# Nanobody substitutions against a PqqD family chaperone

The target is a PqqD family peptide modification chaperone from Candidatus Aenigmatarchaeota archaeon.

Target sequence: MLENKKPLLAKNLKIIEYVGILYATFDGERIWEIDRGTYAVMRMCDGKKTVKEIAKEIAEKIDSTVEDVLPTLERILTDLEKHKFITFL

Starting nanobody, numbered sequentially along the chain: EVQLLESGGGLVQPGGSLRLSCAASGRTSSILKMAWFRQAPGKERELVSEIVGESRINYADSVKGRFTISRDNSKNTLYLQMNSLKPEDTAVYYCNATVLKGEEPVDYWGQGTLVTVSS

The predicted pose of the binder on its target:
Amino acid sequence: MLENKKPLLAKNLKIIEYVGILYATFDGERIWEIDRGTYAVMRMCDGKKTVKEIAKEIAEKIDSTVEDVLPTLERILTDLEKHKFITFL
Amino acid sequence: EVQLLESGGGLVQPGGSLRLSCAASGRTSSILKMAWFRQAPGKERELVSEIVGESRINYADSVKGRFTISRDNSKNTLYLQMNSLKPEDTAVYYCNATVLKGEEPVDYWGQGTLVTVSS
């Protein structure tokens, strides 16, 4: 189950801010614009917290529940993993 | 190493319209911003309009409501639709792209295309 996995942000991924917009890139050859919400999730991907634990932290911040947060969080993490921005430990 | 090629300039009467195009080639997958600037004789180059990131669009006050910037990502082409043209719009119009090179933004410029608005 994805909720028990520990997402880890890729060590070689660079985050660049330009005129208030965030971009992810590995080598400057290709960039992806990322929104602030996605960036906040990426910053929590330390390889130590489970997806469920991350969902709990988010739910507490927005006065919601893990159950409400988890589907959206899993979709974000799946997209990040497809781009190789994270790996699941 | 982005190359920019403008086209679409010319002579037009006041109230007329022109559409400028800027074809981008090279390392277009790391473009942070594309923009149109213009420079009238004896004046400094000024921003006309820009697209920053995917969708943030800005216009100079002097062209709002008359000019429309757009981009066709499939062709890596930036457009400027210029309507209700005035003599004060007469200038050389330049395409600009800001491109990430390593971790540093670098500007590239086209050669310019002349727009003359006169009776």

All structures and binding outcomes here are computational estimates, and none has been measured.

## Mutant 1

Q: The reference, meaning the best design so far, is initially the starting nanobody. What do L32→I in its CDR1 and G53→D in its CDR2 do?

A: They are predicted to destabilize the complex severely. Binder L32 rests against target Y18, Y23 and I31, and the backbones of L32 and G53 both hydrogen-bond to Y23. The mutant cannot be placed reliably. Isoleucine's early branch or aspartate's bulk and charge could disturb this patch, but their effects are not separated.

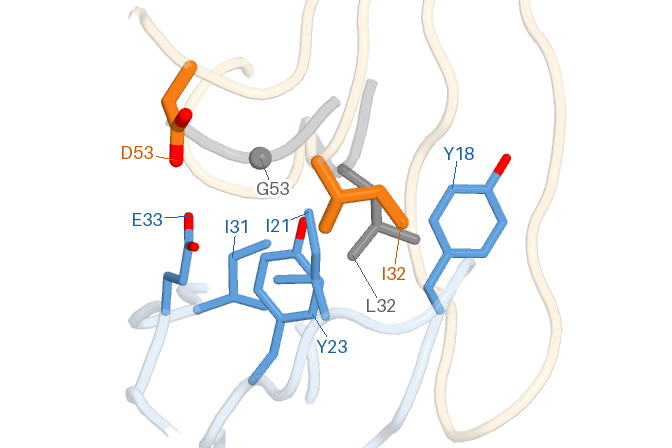
L32→I and G53→D are overlaid on the reference pose near target Y18, Y23 and E33, with old side chains gray, new ones orange and target residues blue. Throughout, dashed lines are the polar contacts of just the one model drawn; the discussion ignores those that don't recur across predictions.

## Mutant 2

Q: What happens with binder L32→M alone?

A: The mutant is far less likely to bind, by the model, and the reference stays. Methionine is hydrophobic and flexible, so it might be expected to take over leucine's contacts with target Y18, Y23 and I31. Yet no dependable pose emerges, leaving the loss unexplained.

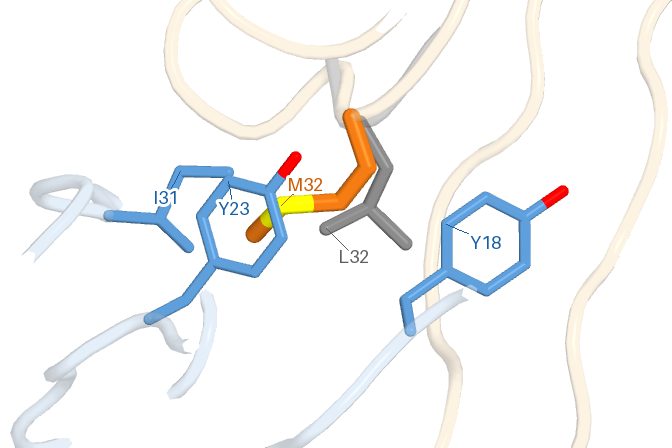
L32→M is overlaid on the reference pose beside target Y18, Y23 and I31.

## Mutant 3

Q: How does the binder fare with S29→F in CDR1 and T98→I in CDR3?

A: Predicted binding diminishes sharply, so neither is kept. Binder S29 hydrogen-bonds to the backbone of target E29 and I31 and leans on R30, while binder T98 meets target Y18. The mutant's position is uncertain. Both substitutions trade a small hydroxyl-bearing side chain for a larger hydrophobic one, and either might cause crowding.

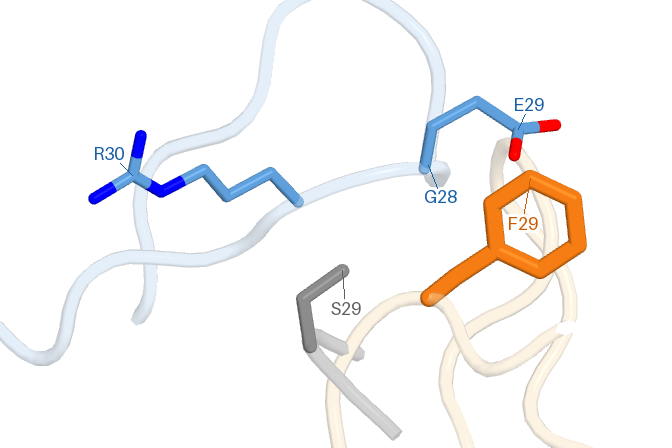
S29→F is overlaid on the reference pose near target G28, E29 and R30.

## Mutant 4

Q: What is the effect of E54→S in the binder's CDR2?

A: It is predicted to stabilize the complex, and this mutant becomes the reference. Binder E54 forms a backbone hydrogen bond to target E33, but also holds its negative charge close to that glutamate. Serine keeps the backbone bond and adds a hydrogen bond through its hydroxyl. The gain probably comes from replacing repulsion with a compatible polar contact.

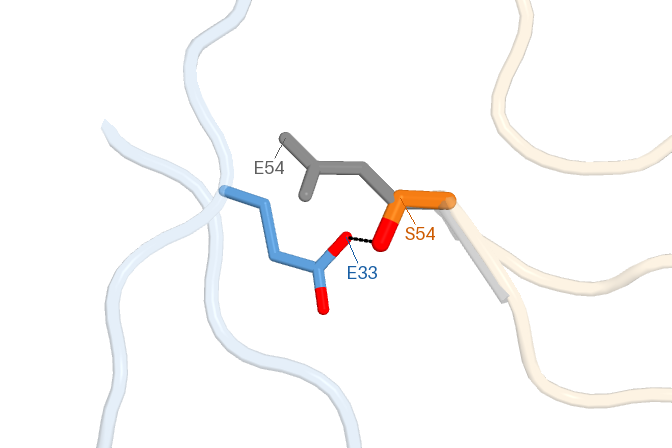
E54→S is shown beside target E33.

## Mutant 5

Q: What follows when binder L32→M is paired with E103→F in CDR3?

A: The pair is predicted to boost binding, and both enter the reference. Binder M32 retains leucine's contacts with target Y18, Y23 and I31. At binder position 103, the salt bridge to target K14 and the contact with I16 disappear. Phenylalanine instead lies against K14, T25, D27 and G28, with a main-chain hydrogen bond to G28. Binder L100 gains contact with target G28 and I31, and binder S30 takes over from S29 in bonding to the target E29 backbone.

The ring's broad contact is a plausible cause, although E103→F is not tested alone. Methionine's different showing in mutant 2 suggests that its effect depends on the rest of the binder.

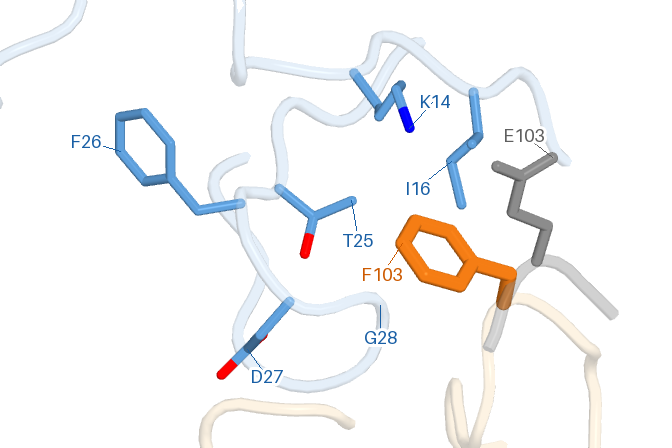
E103→F is shown among target K14, I16, T25, D27 and G28.

## Mutant 6

Q: What do T98→V and F103→D do in the binder's CDR3?

A: This mutant is less likely to bind, by the model, and is set aside. Binder V98 meets target Y18 as threonine does. D103 restores a salt bridge to target K14 but gives up the ring's contacts, and binder L100 and G102 also lose their hold on target G28. The charge pair seems a poor exchange for covering this loop, though valine may contribute.

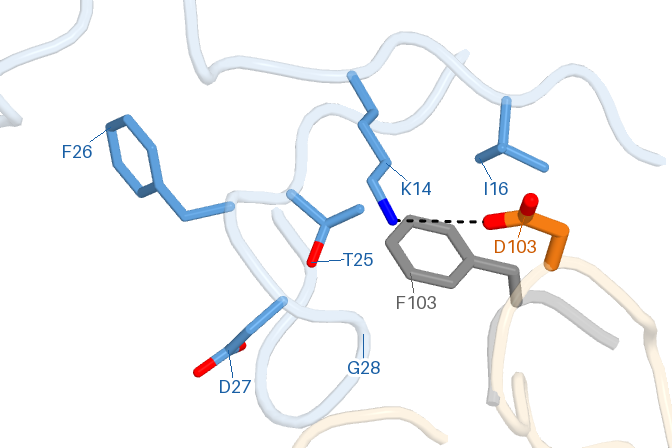
F103→D is shown near target K14, T25, D27 and G28.

## Mutant 7

Q: How about binder V52→P in CDR2 with L100→S in CDR3?

A: A large destabilization is predicted, and the reference stands. Binder V52 touches target I21, while L100 nestles among target I16, T25, G28 and I31. No trustworthy pose is found for the mutant. Serine would leave that largely nonpolar space underfilled, and proline could distort CDR2, so either may be responsible.

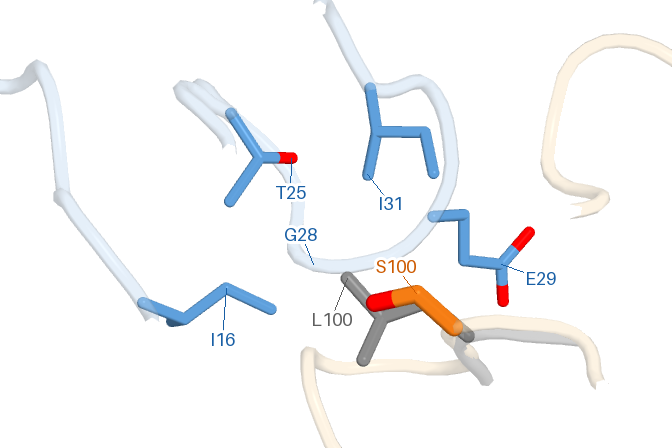
L100→S is overlaid on the reference pose among target I16, T25, G28 and I31.

## Mutant 8

Q: What comes of combining binder G53→E and G102→A?

A: By the model, binding becomes much less likely, and both are dropped. Binder G53 now only grazes target I21, Y23 and E33, and G102 in CDR3 forms a main-chain hydrogen bond with target G28. The mutant's placement is unresolved. Glutamate could bring unwelcome bulk and negative charge near E33, but alanine's share is unknown.

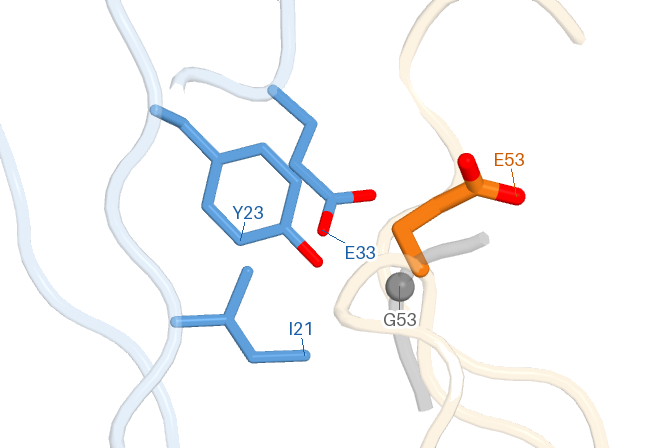
G53→E is overlaid on the reference pose near target I21, Y23 and E33.

## Mutant 9

Q: What does binder G53→A do by itself?

A: It is predicted to diminish binding greatly, so glycine stays. Alanine presses against target I21, Y23 and E33, which glycine only skims. Meanwhile binder V52 loses target I21, and binder G102 and F103 lose their backbone bonds to target G28. Even a methyl group may shift the loops out of register, or the backbone may need glycine's freedom. Either would fit the aspartate and glutamate mutants too.

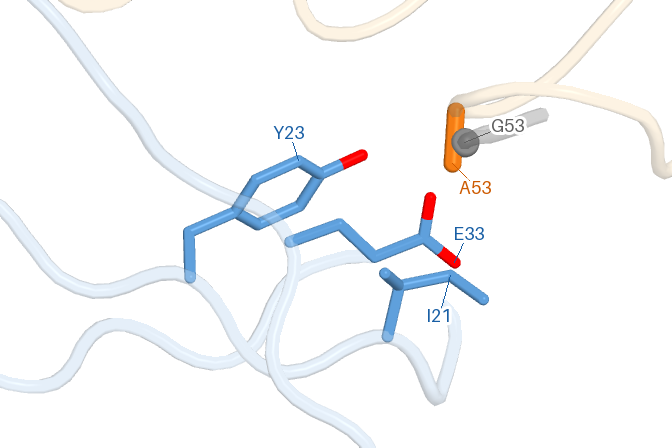
G53→A is shown beside target I21, Y23 and E33.

## Mutant 10

Q: How does D107→E in the binder's CDR3 affect the complex?

A: Predicted stability is essentially unchanged, and the reference is retained. Neither residue makes lasting contact with the target, so lengthening the side chain while keeping its charge probably alters little.

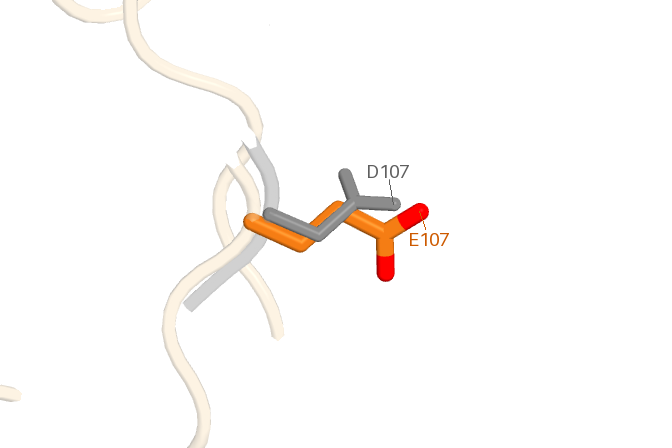
D107→E is shown with no target residue close enough to draw.

## Mutant 11

Q: What results from binder I31→T in CDR1 together with L100→V?

A: The pair is predicted to destabilize the complex and is not kept. Binder position 31 only brushes target I31 with either side chain. V100 touches target G28, E29 and I31 but no longer reaches I16 or T25, and binder M32 loses target I31. Valine is probably too short for this space, although threonine's effect is not isolated.

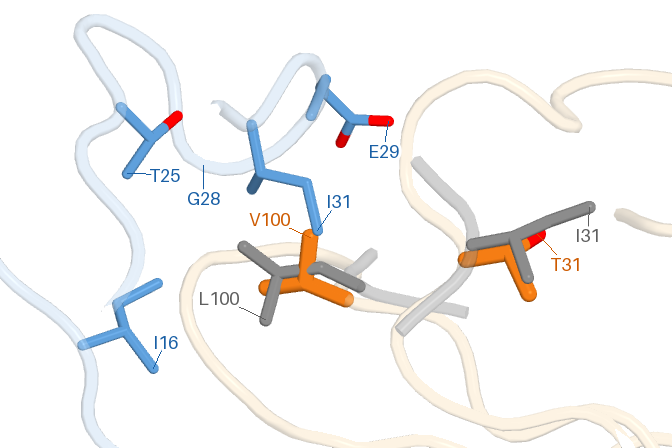
L100→V and I31→T are shown near target I16, T25, G28, E29 and I31.

## Mutant 12

Q: What happens with binder S30→D in CDR1 and F103→H?

A: Binding is predicted to diminish steeply, leaving the reference in place. Binder S30 bonds to the target E29 backbone, whereas D30 leans on target R30 and bonds to the I31 backbone. Binder S29 loses its own bond to target I31. H103 keeps target K14 and G28 but misses T25 and D27. The rearranged CDR1 bonds, the smaller and more polar ring, or both could account for the drop.

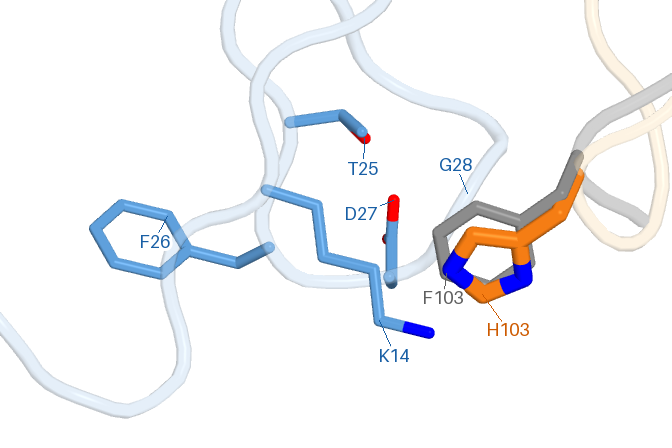
F103→H is shown near target K14, T25, D27 and G28.

## Mutant 13

Q: How do binder I31→Y and G102→Q perform together?

A: This mutant is more likely to bind, by the model, and becomes the reference. Binder Y31, like isoleucine, scarcely meets target I31, and Q102 keeps the main-chain bond to target G28, so glycine is not required there. Binder V52 gains target V19, and binder R27 swaps its salt bridge with target E29 for a bond to that residue's backbone. Binder S29 and S30 lose their hydrogen bonds to the target. These shifts do not clearly explain the gain or show which substitution supplies it.

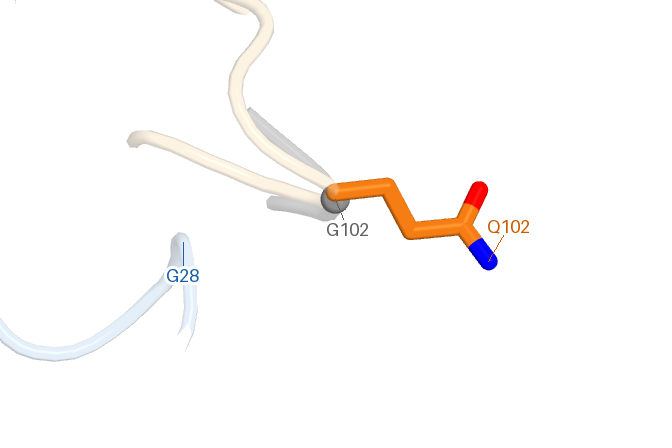
G102→Q is shown beside target G28.

## Mutant 14

Q: What do S29→Q and K33→R do in the binder's CDR1?

A: They leave predicted binding about level, and neither is adopted. Binder S29 has no persistent contact in this reference, while Q29 touches and hydrogen-bonds to target R30. Binder R33 settles against target Y18, which lysine only grazes. However, binder R27 loses its bond to target E29. Added contacts need not mean a better prediction.

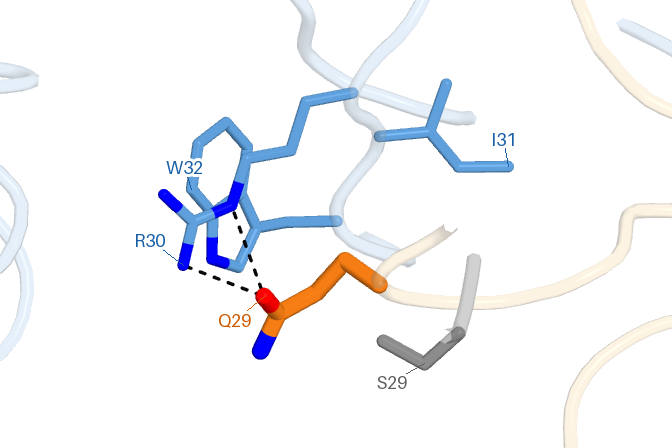
S29→Q is shown near target R30, I31 and W32, with the old binder overlaid on the new pose.

## Mutant 15

Q: What is the outcome of P105→Q in the binder's CDR3?

A: It is predicted to destabilize the complex heavily, so proline remains. Binder P105 sits against target Y18, and the glutamine mutant has no reliable pose. Proline's ring suits an aromatic surface and stiffens the loop, and a flexible polar side chain probably sacrifices both advantages.

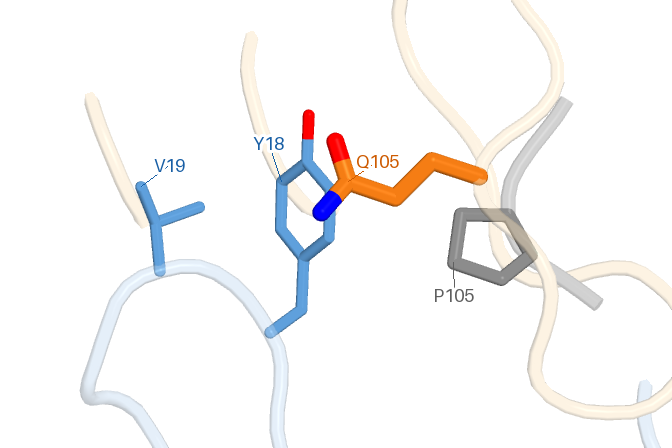
P105→Q is overlaid on the reference pose near target Y18 and V19.

## Mutant 16

Q: And what of binder F103→P?

A: The model makes binding far less likely, and phenylalanine stays. The pose shifts, and P103 merely brushes target K61 in place of the contacts with K14, T25, D27 and G28. Binder Q102 and R27 also lose their hydrogen bonds to the target. Proline lacks both the aromatic face and a backbone NH, which probably undermines the grip around target G28.

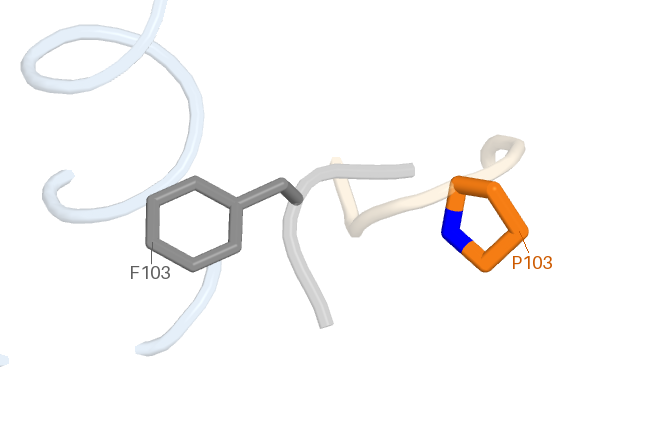
F103→P is shown with the old binder overlaid on the new pose and no target residue close enough to draw.

## Mutant 17

Q: What does S55→R in the binder's CDR2 change?

A: The mutant is about as likely to bind as the reference, by the model, and is not taken forward. Neither serine nor arginine engages the target consistently, so the added charge apparently finds no partner.

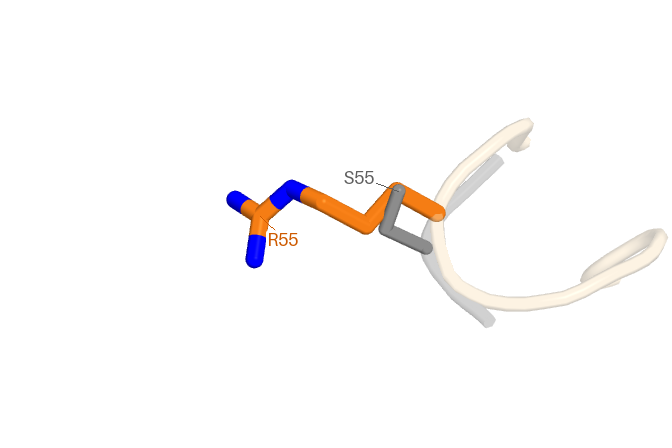
S55→R is shown with no target residue close enough to draw.

## Mutant 18

Q: What happens when binder S55→R and D107→E are combined?

A: Predicted stability holds roughly steady, and the reference is unchanged. Both positions still lack lasting target contacts. Binder R27 loses its bond to the target E29 backbone, which suggests that this bond matters little.

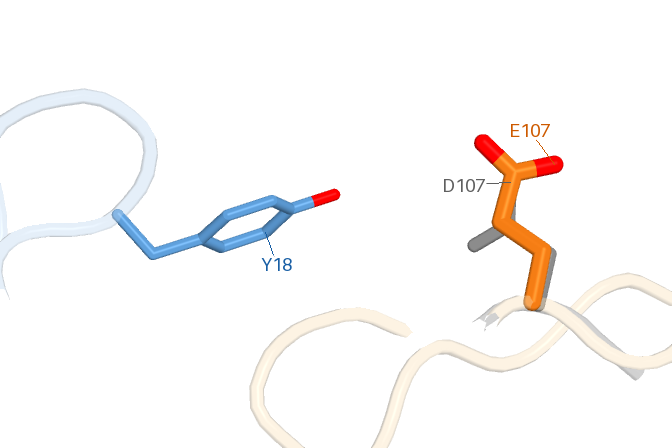
D107→E is shown with target Y18.

## Mutant 19

Q: How does the binder respond to R27→L and Y31→F in CDR1?

A: The pair is predicted to diminish binding drastically and is discarded. Binder L27 loses arginine's bond to target E29 and makes no lasting contact. Binder F31 leaves the edge of target I31 and, in a different pose, lies against target I58, V69, T72, L73 and I76. A more hydrophobic CDR1 may favor this other patch, but neither substitution is tested alone.

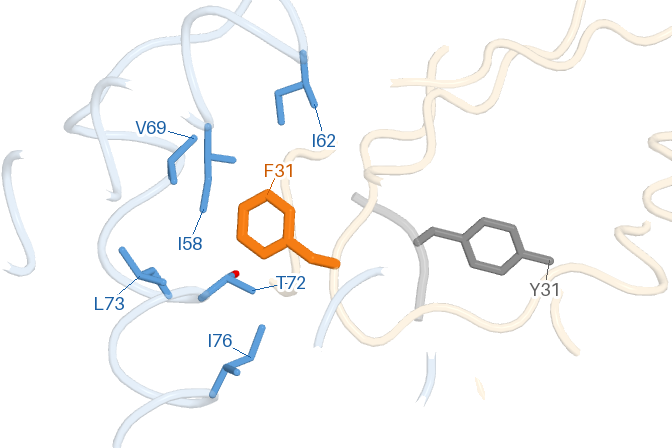
Y31→F is shown among target I58, V69, T72, L73 and I76, with the old binder overlaid on the new pose.

## The final design

Mutant 13 is the best overall, carrying I31→Y, L32→M, E54→S, G102→Q and E103→F. By the model, it is far more likely to bind than the starting nanobody, and its interface is predicted with confidence.

Final sequence: EVQLLESGGGLVQPGGSLRLSCAASGRTSSYMKMAWFRQAPGKERELVSEIVGSSRINYADSVKGRFTISRDNSKNTLYLQMNSLKPEDTAVYYCNATVLKQFEPVDYWGQGTLVTVSS

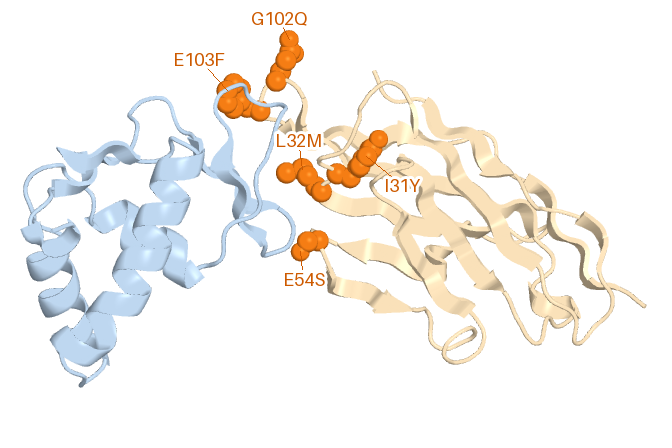
The final complex is shown with the target pale blue, the binder pale orange and side chains that differ from the start as orange spheres.

## What this target wants from a binder

The predictions favor close, largely nonpolar cover for the target's strands. Binder M32, T98 and P105 surround target Y18, M32 also meets Y23, and V52 covers V19 and I21. Proline is preferred over glutamine at binder 105, while the choice between leucine and methionine at 32 depends on context.

Around the target's G28 loop, they favor a hydrophobic residue with leucine's reach at binder 100 and a broad aromatic ring at 103, with backbone hydrogen bonds from 102 and 103. Beside target E33, they favor a small, neutral hydrogen-bonding residue at binder 54 and glycine at 53. Binder Y31 and Q102 are favored as a pair for unclear reasons, and the substitutions tried at 55 and 107 make little difference.

The predictions argue against any side chain at binder 53, negative charge facing target E33, and proline at binder 103. Less certainly, because the evidence comes from paired substitutions, they disfavor shortening binder L100, trading F103 for a polar residue, and making CDR1 more hydrophobic at 27 and 31.